# Substitutions in a two-helix minibinder against a GatB/YqeY domain-containing protein

## Starting design and how it sits

The target is a GatB/YqeY domain-containing protein from candidate division Zixibacteria bacterium. The binder is an 88-residue minibinder. Nothing here has been tested at the bench: the structures are computed, and every effect on binding is a model's prediction.

Target sequence: MSLLERINDDLVKALKGGDKAAALTLRGLKSDFKYYQIDKKLESLTDQDVIAVMTTAAKKRRDSIEQFQTGGRADLVAKETRELEIILQYLPPPLTAEELEAAVKEAIAETGAAGPGDMGKVMKVIVPKLQGKADGKVIKDAVMRLLTAR

Starting design: GRREELKEAIRAELRSYDDLYAAHNQMIDRFRERLLPLIAADDDDGPEGRLRRRIEVREAVYEMQERFNDGMSPVQLALIRALDELEQ

Folding the sequences together gives this model.
Amino acid sequence: MSLLERINDDLVKALKGGDKAAALTLRGLKSDFKYYQIDKKLESLTDQDVIAVMTTAAKKRRDSIEQFQTGGRADLVAKETRELEIILQYLPPPLTAEELEAAVKEAIAETGAAGPGDMGKVMKVIVPKLQGKADGKVIKDAVMRLLTAR
Amino acid sequence: GRREELKEAIRAELRSYDDLYAAHNQMIDRFRERLLPLIAADDDDGPEGRLRRRIEVREAVYEMQERFNDGMSPVQLALIRALDELEQ
Repeated sequence: MSLLERINDDLVKALKGGDKAAALTLRGLKSDFKYYQIDKKLESLTDQDVIAVMTTAAKKRRDSIEQFQTGGRADLVAKETRELEIILQYLPPPLTAEELEAAVKEAIAETGAAGPGDMGKVMKVIVPKLQGKADGKVIKDAVMRLLTAR
Repeated sequence: GRREELKEAIRAELRSYDDLYAAHNQMIDRFRERLLPLIAADDDDGPEGRLRRRIEVREAVYEMQERFNDGMSPVQLALIRALDELEQ
């Protein structure tokens, strides 16, 4: 069963169970998937495509939470947090520290990166590979650590 | 019979589906007219003004999404149930 099929089935379950927050969030994700498919001119979406869209959706919620916390809007924080929780159910489990380090070392070797000035080219390779499996800040910190290690 | 009643119920729900999308698109157009000036505004009121406008935009989007979702969910559920019964 594809990830998109799971999301479609879960929307049906949310409708039958009266879960308004899930229905709203999942319907919004399906709209995001359709826009991505049209924008990229794809006939169908792979699980990796779906993960990419949901990773972006999760990041937007995290950014909004920070903004609304700064604005003292706990009601909006709660709404964004609930949507974020629903999205995270579909993302792969996070990498262990060992798995992350191995992936970063592989990307450094693949790009030929020699030091911190090469951060951008390492990130360009590794971020797509680890979408949904590690937070972007965690990836960036690991890349910086390994590029500065002697 | 029952099969023909289900087909007619599906046609009625599809008309409701189309009406909901038409109403939603009209709401989006009115929202755009209210929101574009807020987005185009200069940053004269600094970071606090920018945050206020982001909050206003997000609230408007939430209201629009909730209205659409509250209208659409019963229609989708009715379609799902009618189609499930037809496949028996």

In the starting design, the contacts with the target all come from helix 2 of the binder. Near its beginning, binder L51, R54 and I55 lie against target residues Q67, F68, T70, G71 and R73. Further along, binder R58 forms salt bridges with target E80 and E83 while sitting close to target R61, which carries the same charge. Binder E59 pairs with target R73, and binder E66 with target K79. Between them, binder Y62 rests on target L76 and K79 and hydrogen-bonds to target E80.

The second half of the helix meets a more basic stretch of the target. Binder N69, S73 and Q76 hydrogen-bond to target R27, while binder D70 and D84 form salt bridges with target K20 and K16. Binder L77 and I80 cover target L15, K16 and V12. The interface therefore mixes small greasy contacts with many charged and polar ones. Each design below is compared with the working design, meaning the best one so far.

## Y62F

As a result of Y62F, affinity toward the target is predicted to be lost, and by a large margin. Position 62 lies in the middle of binder helix 2, where the tyrosine rests on target L76 and K79 and hydrogen-bonds to target E80. Phenylalanine keeps the aromatic ring but has no hydroxyl, so it cannot make that hydrogen bond. This may be why the change is costly, although the model gives no reliable placement for the variant and its new contacts cannot be read. The working design keeps Y62.

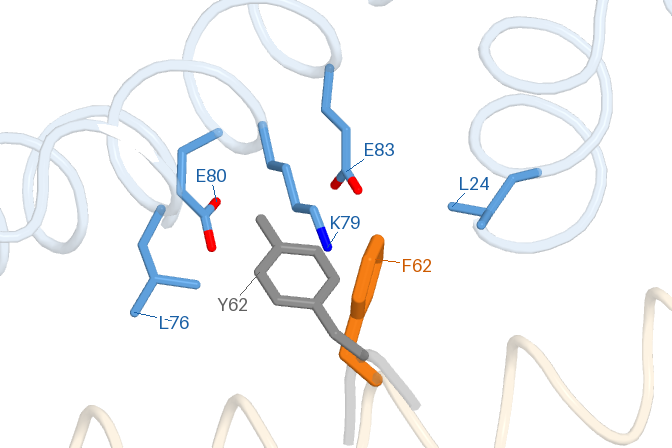
Close-up of Y62F, with the variant laid onto the earlier design's pose, the old side chain in gray, the new one in orange and target residues L24, L76, K79, E80 and E83 in blue. Throughout, dashed lines are the polar contacts of just the one model drawn; the discussion ignores those that don't recur across predictions.

## R58A

R58A makes predicted binding stronger. In binder helix 2, R58 forms salt bridges with target E80 and E83, touches target F68 and sits near target R61. Alanine gives up both salt bridges and keeps only the contact with F68. Elsewhere, helix 1 of the binder now takes part: D18 and D19 form salt bridges with target K30 and K34, and Y21 rests on target R27. One plausible reason for the gain is relief of the repulsion between two arginines, which would have to outweigh the lost pairings. R58A is carried forward.

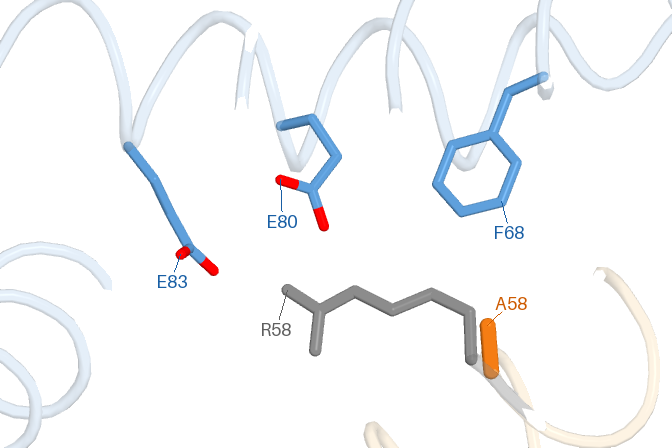
Close-up of R58A beside target residues F68, E80 and E83.

## Y21E

Y21E on the target: a probable wash, as predicted. Position 21 is in binder helix 1, where the tyrosine lies over target R27 and S31. Glutamate keeps the contact with R27 and adds a salt bridge to it, but no longer reaches S31. The neighboring A22 also loses its contacts with target Y35, including a hydrogen bond from its backbone, while Y62 gains a contact with target E80. A new charge pairing with R27 probably makes up for the lost aromatic ring, leaving no clear net change. The working design retains Y21.

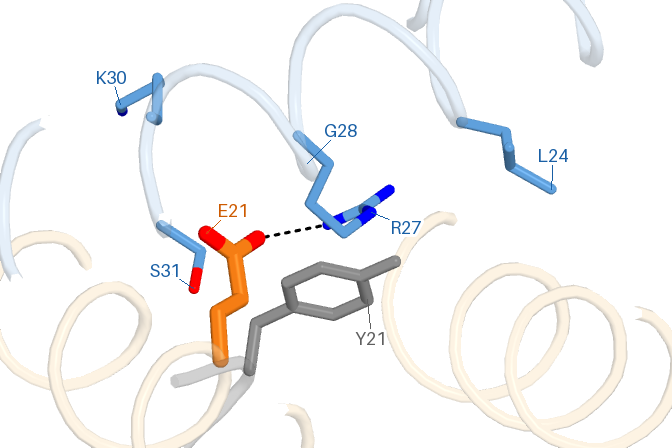
Close-up of Y21E near target residues L24, R27, G28, K30 and S31.

## D18M

For variant D18M, predicted affinity shows a loss. D18 sits in binder helix 1 and forms a salt bridge with target K30. Methionine replaces that pairing with contacts against target R27 and K30, so the side chain still touches the target but carries no charge. Facing two basic residues, an uncharged side chain is likely a poorer partner than an acidic one. The aspartate stays in the working design.

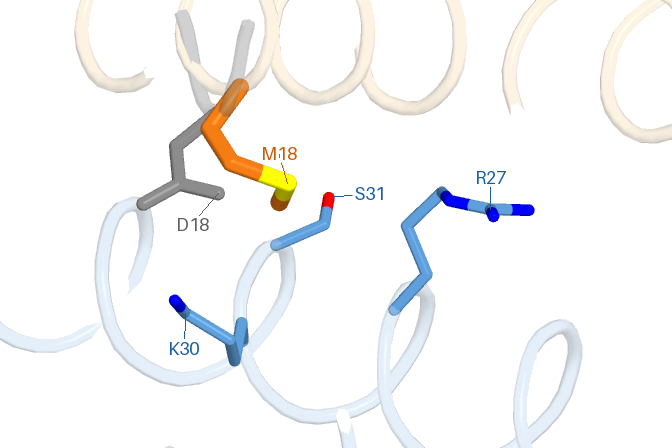
Close-up of D18M with target residues R27, K30 and S31.

## Y21M

A note on Y21M: predicted binding goes down, and far down. The tyrosine in binder helix 1 lies over target R27 and S31, whereas methionine holds no lasting contact with the target. The losses spread along the helix: D18 and D19 no longer pair with target K30 and K34, and the backbone hydrogen bond from A22 to target Y35 disappears. A new contact between Y62 and target E80 does not offset this. Methionine offers R27 neither an aromatic ring nor a negative charge, which may explain why it fares so much worse than tyrosine or glutamate here. Y21 remains.

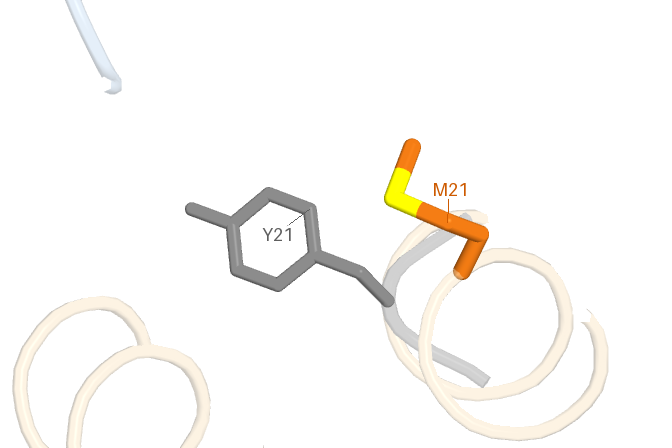
Close-up of Y21M, with the old binder laid onto the new pose and no target residue close enough to be drawn.

## Q76L

With Q76L, affinity toward the target is predicted to be lost, again by a large margin. Q76 lies toward the end of binder helix 2, where it touches target L15 and hydrogen-bonds to target R27. Leucine could suit L15, but its side chain cannot hydrogen-bond to R27, and that is a likely source of the loss. The model does not settle on a dependable arrangement for this variant, so its actual contacts remain unknown. The working design keeps the glutamine.

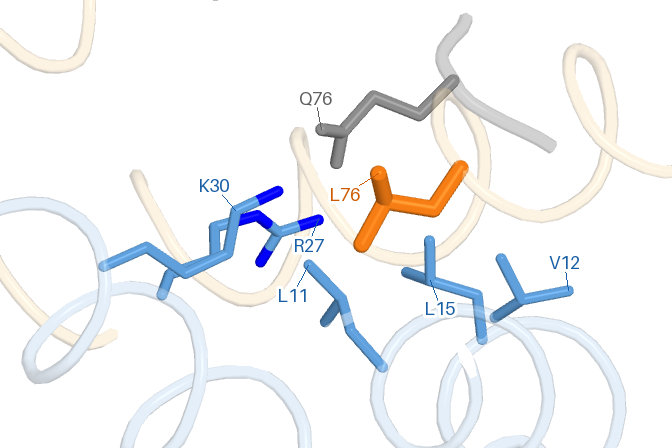
Close-up of Q76L, with the variant laid onto the earlier design's pose and target residues L11, V12, L15, R27 and K30 shown.

## Q65R

Q65R makes predicted binding stronger. Position 65 is in binder helix 2, and its glutamine has no lasting contact with the target. Arginine reaches target L24 and forms a salt bridge with target E83, though it also comes near target R61, which has the same charge. Y62 gains contacts with target L24, E80 and E83, while D70 loses its salt bridge with target K20. The new pairing with E83 probably outweighs the nearby repulsion and the lost pairing. Q65R joins R58A in the working design.

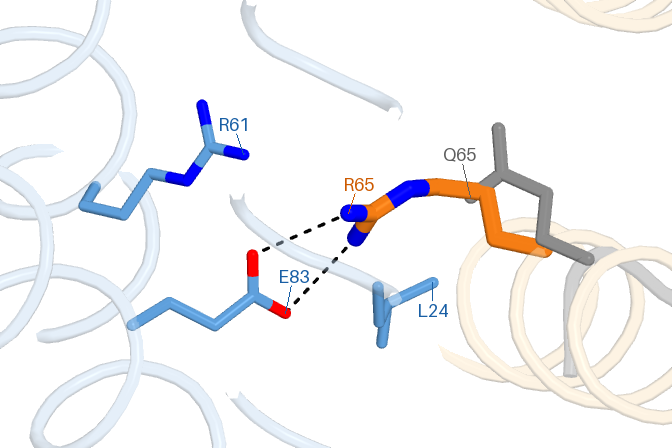
Close-up of Q65R near target residues L24, R61 and E83.

## R54S

R54S on the target is a probable wash by prediction. R54 sits in the early part of binder helix 2 and makes only a light contact with target Q67. With serine in its place, the residue's backbone, rather than its side chain, hydrogen-bonds to Q67. Little was at stake in the old side chain's contact, which fits the flat result. R54 is retained.

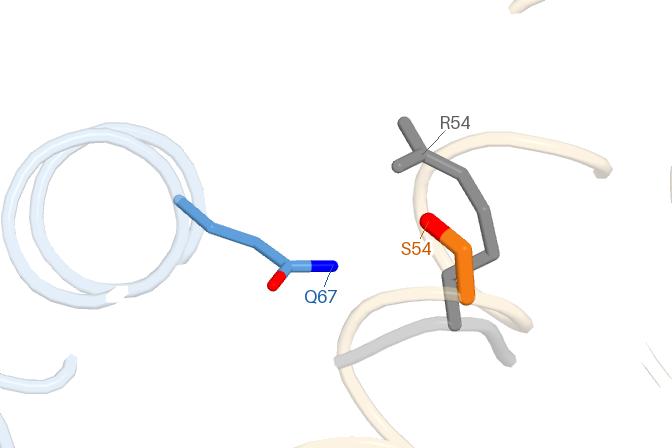
Close-up of R54S beside target residue Q67.

## H24Y, F31L and I55L

For the variant combining H24Y, F31L and I55L, predicted affinity shows a gain. The first two positions are in binder helix 1 and have no lasting contact with the target before or after the change. I55, in helix 2, lies against target F68 and G71; leucine keeps both contacts and adds target Q67. Nearby, the backbone of R54 hydrogen-bonds to Q67, E59 touches target R73, and Y62 touches target L76.

Leucine is as greasy as isoleucine but differently shaped, which may let it cover this patch better. Still, the three substitutions arrive together, so the gain cannot be assigned to any one of them. All three are carried forward.

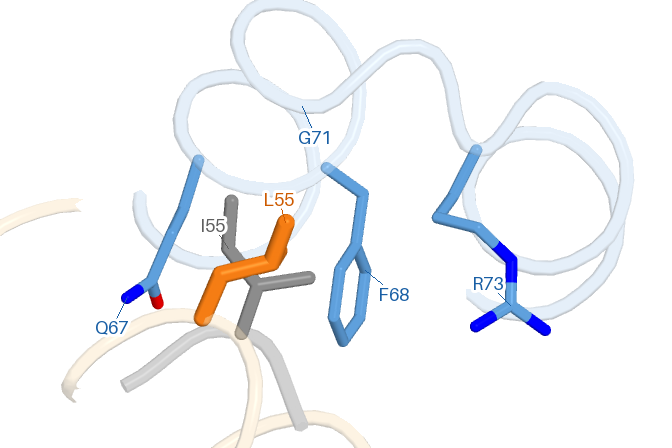
Close-up of I55L, with target residues Q67, F68, G71 and R73.

## I28R, Y62H and M72L

A note on I28R, Y62H and M72L together: predicted binding goes down. Position 28, in binder helix 1, has no lasting contact with either residue. In helix 2, the working design's Y62 touches target L76, K79, E80 and E83 and hydrogen-bonds to E83. Histidine keeps L76 and K79 and hydrogen-bonds to E80 instead, leaving E83 without a contact from this position. L72 gains a contact with target R27 that M72 lacks. The backbone hydrogen bond from R54 to target Q67 and the contact between E59 and target R73 are also lost. The smaller reach of histidine is a possible cause, but this design cannot separate the three changes. None is kept.

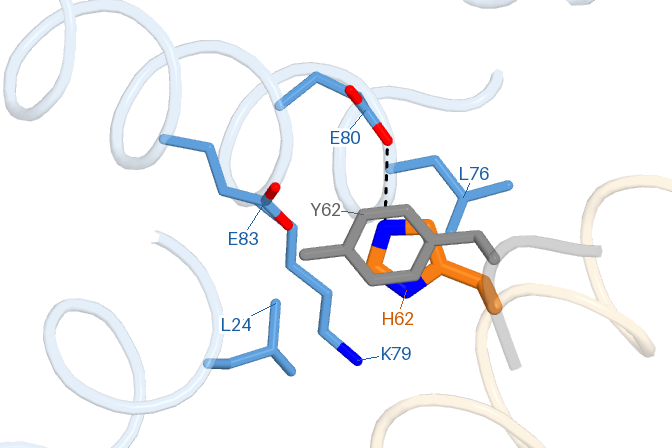
Close-up of Y62H from the triple variant, with target residues L24, L76, K79, E80 and E83.

## I28R, Q76E and I80V

As a result of I28R, Q76E and I80V, affinity toward the target is predicted to be lost. R28, in binder helix 1, again finds no lasting contact. In helix 2, Q76 hydrogen-bonds to target R27; glutamate forms a salt bridge with R27 instead and touches target L15. I80 rests on target V12, while the smaller valine makes only faint contact with V12 and K16. The hydrogen bonds from S73 to R27 and from the R54 backbone to target Q67 disappear as well. Thinner greasy cover at position 80 may contribute, but the share of each substitution is unknown. The working design is unchanged.

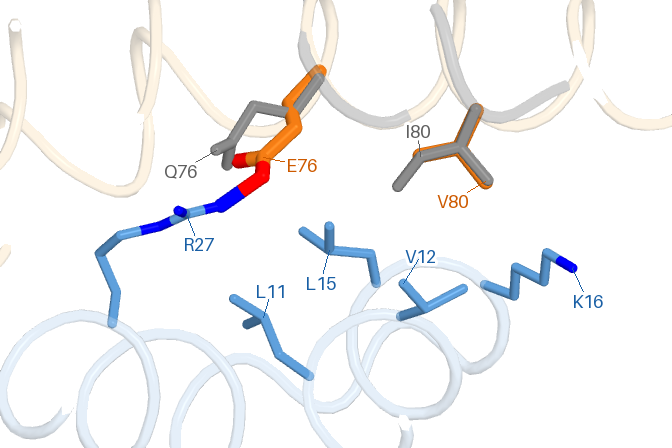
Close-up of Q76E and I80V near target residues L11, V12, L15, K16 and R27.

## Y62H

Y62H makes predicted binding weaker, this time as a single change. The tyrosine in binder helix 2 spans target L76, K79, E80 and E83 and hydrogen-bonds to E83. Histidine touches only K79. The R54 backbone hydrogen bond to target Q67 and the contact between E59 and target R73 are lost too. Histidine is smaller than tyrosine and lacks its hydroxyl, which may leave this patch poorly filled. The result shows that Y62H is enough by itself to lower the prediction, without clearing its companions in the earlier triple variant. Y62 stays.

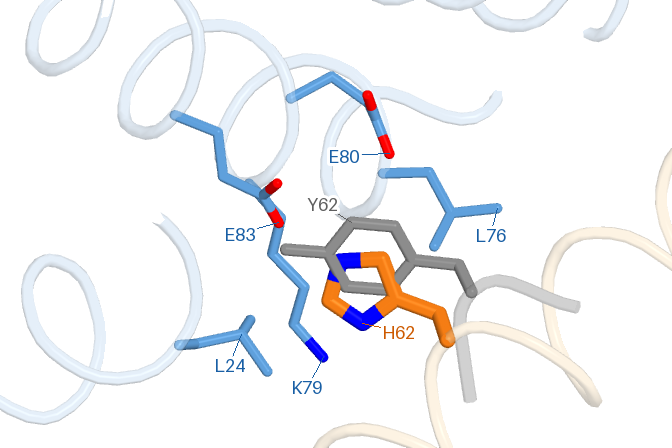
Close-up of the single substitution Y62H, with target residues L24, L76, K79, E80 and E83.

## D18Q, R65Q and L77P

D18Q, R65Q and L77P together on the target: a probable impairment, and a large one by prediction. In the working design, D18 in helix 1 pairs with target K30, R65 in helix 2 pairs with target E83, and L77 in helix 2 lies against target L15 and K16. Both glutamines remove a charge. Proline generally disrupts a helix when placed inside it, so L77P is a reasonable suspect. The model offers no trustworthy pose, however, and the three effects cannot be told apart. All three original residues remain.

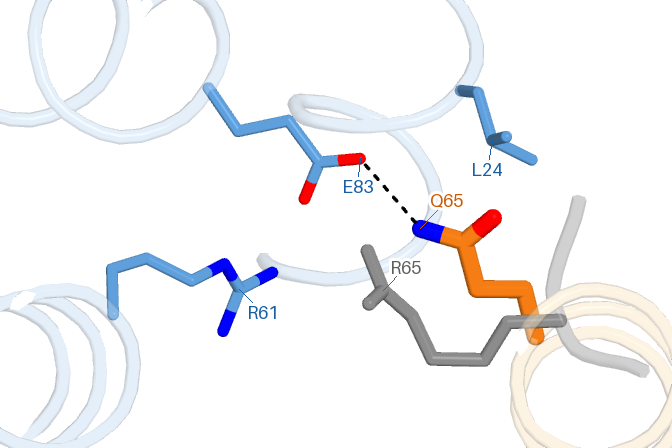
Close-up of R65Q from the triple variant, with target residues L24, R61 and E83.

## E66L

For variant E66L, predicted affinity shows a loss. E66, in binder helix 2, forms a salt bridge with target K79. Leucine has no charge to offer and makes only a marginal contact with target L24. The R54 backbone hydrogen bond to target Q67 and the contact between E59 and target R73 also vanish. Losing the acidic partner for K79 is the likeliest reason. The working design holds on to E66.

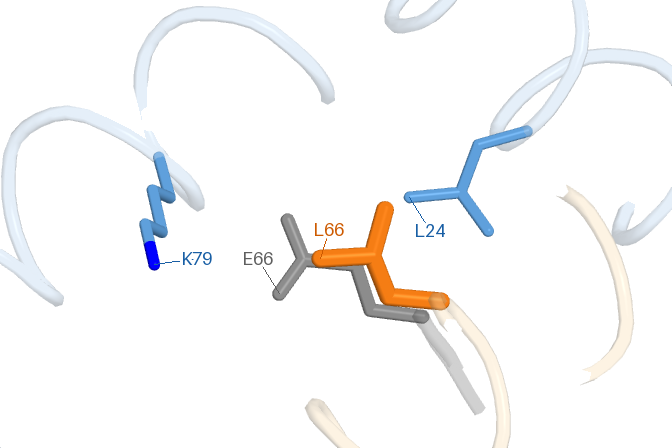
Close-up of E66L between target residues L24 and K79.

## L51Q

A note on L51Q: predicted binding stays put. L51 is at the beginning of binder helix 2 and, in the working design, has only a slight contact with target T70. Glutamine makes the same slight contact. A side chain so lightly engaged probably has little influence, whether greasy or polar. The leucine is kept.

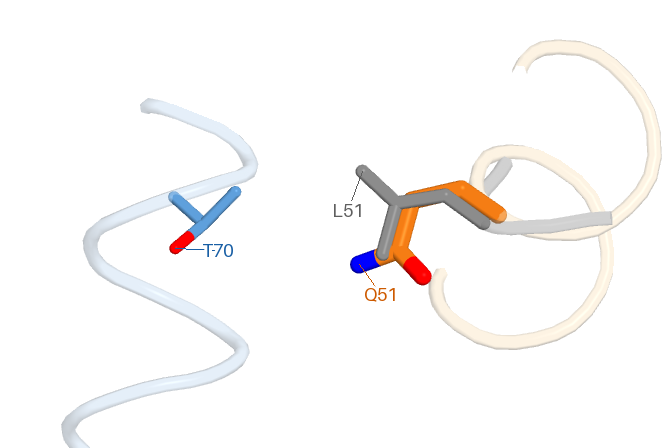
Close-up of L51Q beside target residue T70.

## E59S

With E59S, affinity toward the target is predicted to be neither gained nor lost. E59, in binder helix 2, lies against target R73 and L76 and forms a salt bridge with R73. Serine gives up that pairing and has only weak contacts with target F68, R73 and L76. The R54 backbone hydrogen bond to target Q67 goes, while the A23 backbone gains one to target Y35 and Q76 touches target L15. These small gains may compensate, but the contacts do not fully explain why losing a salt bridge costs nothing. E59 is retained.

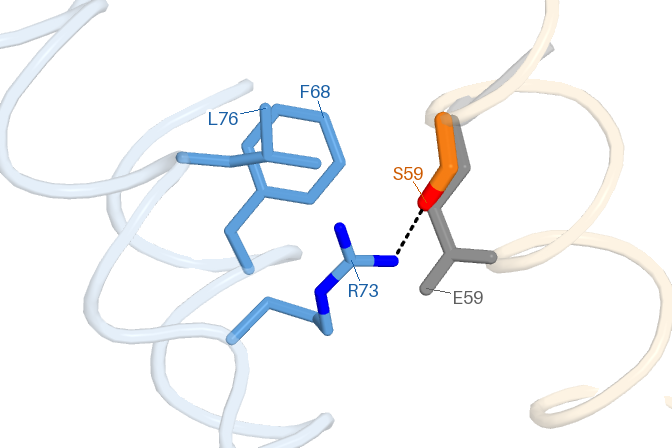
Close-up of E59S near target residues F68, R73 and L76.

## E66G

E66G makes predicted binding weaker. The glutamate's salt bridge with target K79 is lost once more, and glycine, with no side chain to speak of, is only marginally in contact with target L24. E59 and Y62 lose their contacts with target R73 and L76, and the R54 backbone no longer hydrogen-bonds to target Q67. As with leucine at this position, the missing negative charge opposite K79 is the simplest explanation. E66 stays in place.

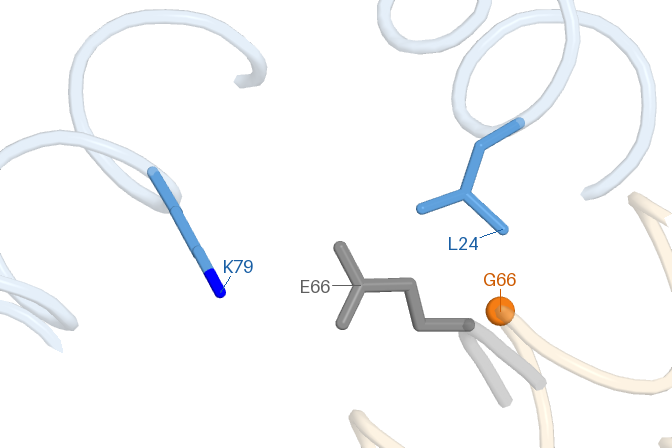
Close-up of E66G with target residues L24 and K79.

## R65L

R65L on the target: a probable impairment, as predicted. R65, in binder helix 2, forms a salt bridge with target E83 despite lying near target R61. Leucine escapes that repulsion but loses the pairing, and touches target L24 only weakly. D70 regains its salt bridge with target K20, yet E59 loses its contacts with target R73 and L76, and the R54 backbone loses its hydrogen bond to target Q67. The lost charge pairing with E83 probably matters more than the relief near R61. The arginine remains.

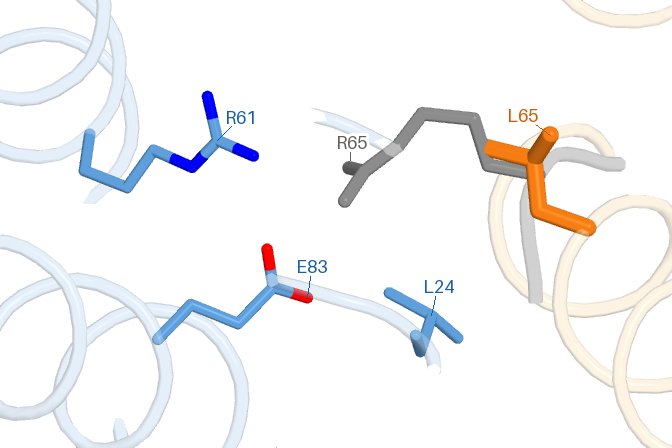
Close-up of R65L near target residues L24, R61 and E83.

## The final design

The best design overall carries R58A, Q65R, H24Y, F31L and I55L. Its predicted affinity is far better than that of the starting design, and its modelled interface is confident. Both helices now meet the target.

Final design: GRREELKEAIRAELRSYDDLYAAYNQMIDRLRERLLPLIAADDDDGPEGRLRRRLEVAEAVYEMRERFNDGMSPVQLALIRALDELEQ

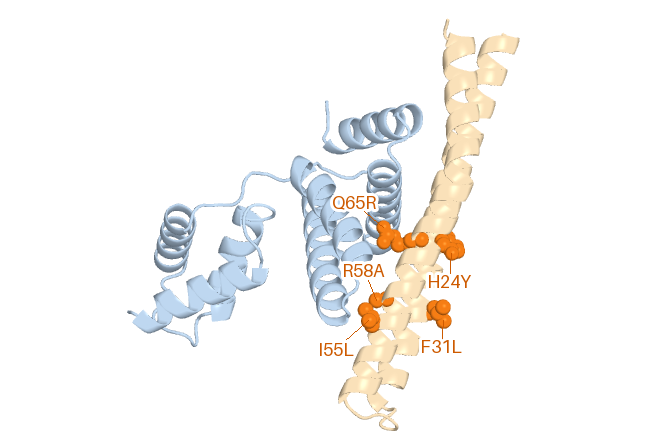
The whole final complex, with the target in pale blue, the binder in pale orange and the side chains that differ from the start as orange spheres.

## What this target wants from a binder

The predictions favor a binder that matches the target's charges residue by residue while keeping a few well-placed greasy contacts. In helix 2, position 62 wants tyrosine: it needs both an aromatic ring and a hydroxyl near target L76, K79, E80 and E83, and neither phenylalanine nor histidine replaces it. Position 65 favors arginine, which can pair with target E83; glutamine and leucine both do worse there. Position 66 favors glutamate opposite target K79, since leucine and glycine both weaken the prediction.

A salt bridge is not valuable everywhere. At position 58, alanine is preferred to an arginine that pairs with target E80 and E83 but crowds target R61. At position 59, serine does as well as glutamate despite losing its pairing with target R73. Positions 51 and 54 also tolerate change, in keeping with their light contacts.

In helix 1, an acidic residue at position 18 suits target K30, and methionine is a poor substitute. Position 21 accepts tyrosine or glutamate against target R27, but not methionine.

Toward the end of helix 2, position 76 favors glutamine, which can hydrogen-bond to target R27. Leucine is strongly disfavored, while glutamate has been tried only alongside other changes and remains unresolved. Leucine at 55, a full-sized greasy residue at 80 and the avoidance of proline at 77 are sensible choices, but each rests on combined substitutions and is less certain.

In short, the predictions advise against removing charge opposite target K30, K79 or E83, against placing a greasy side chain where target R27 needs a polar partner, and against trimming the tyrosine at position 62.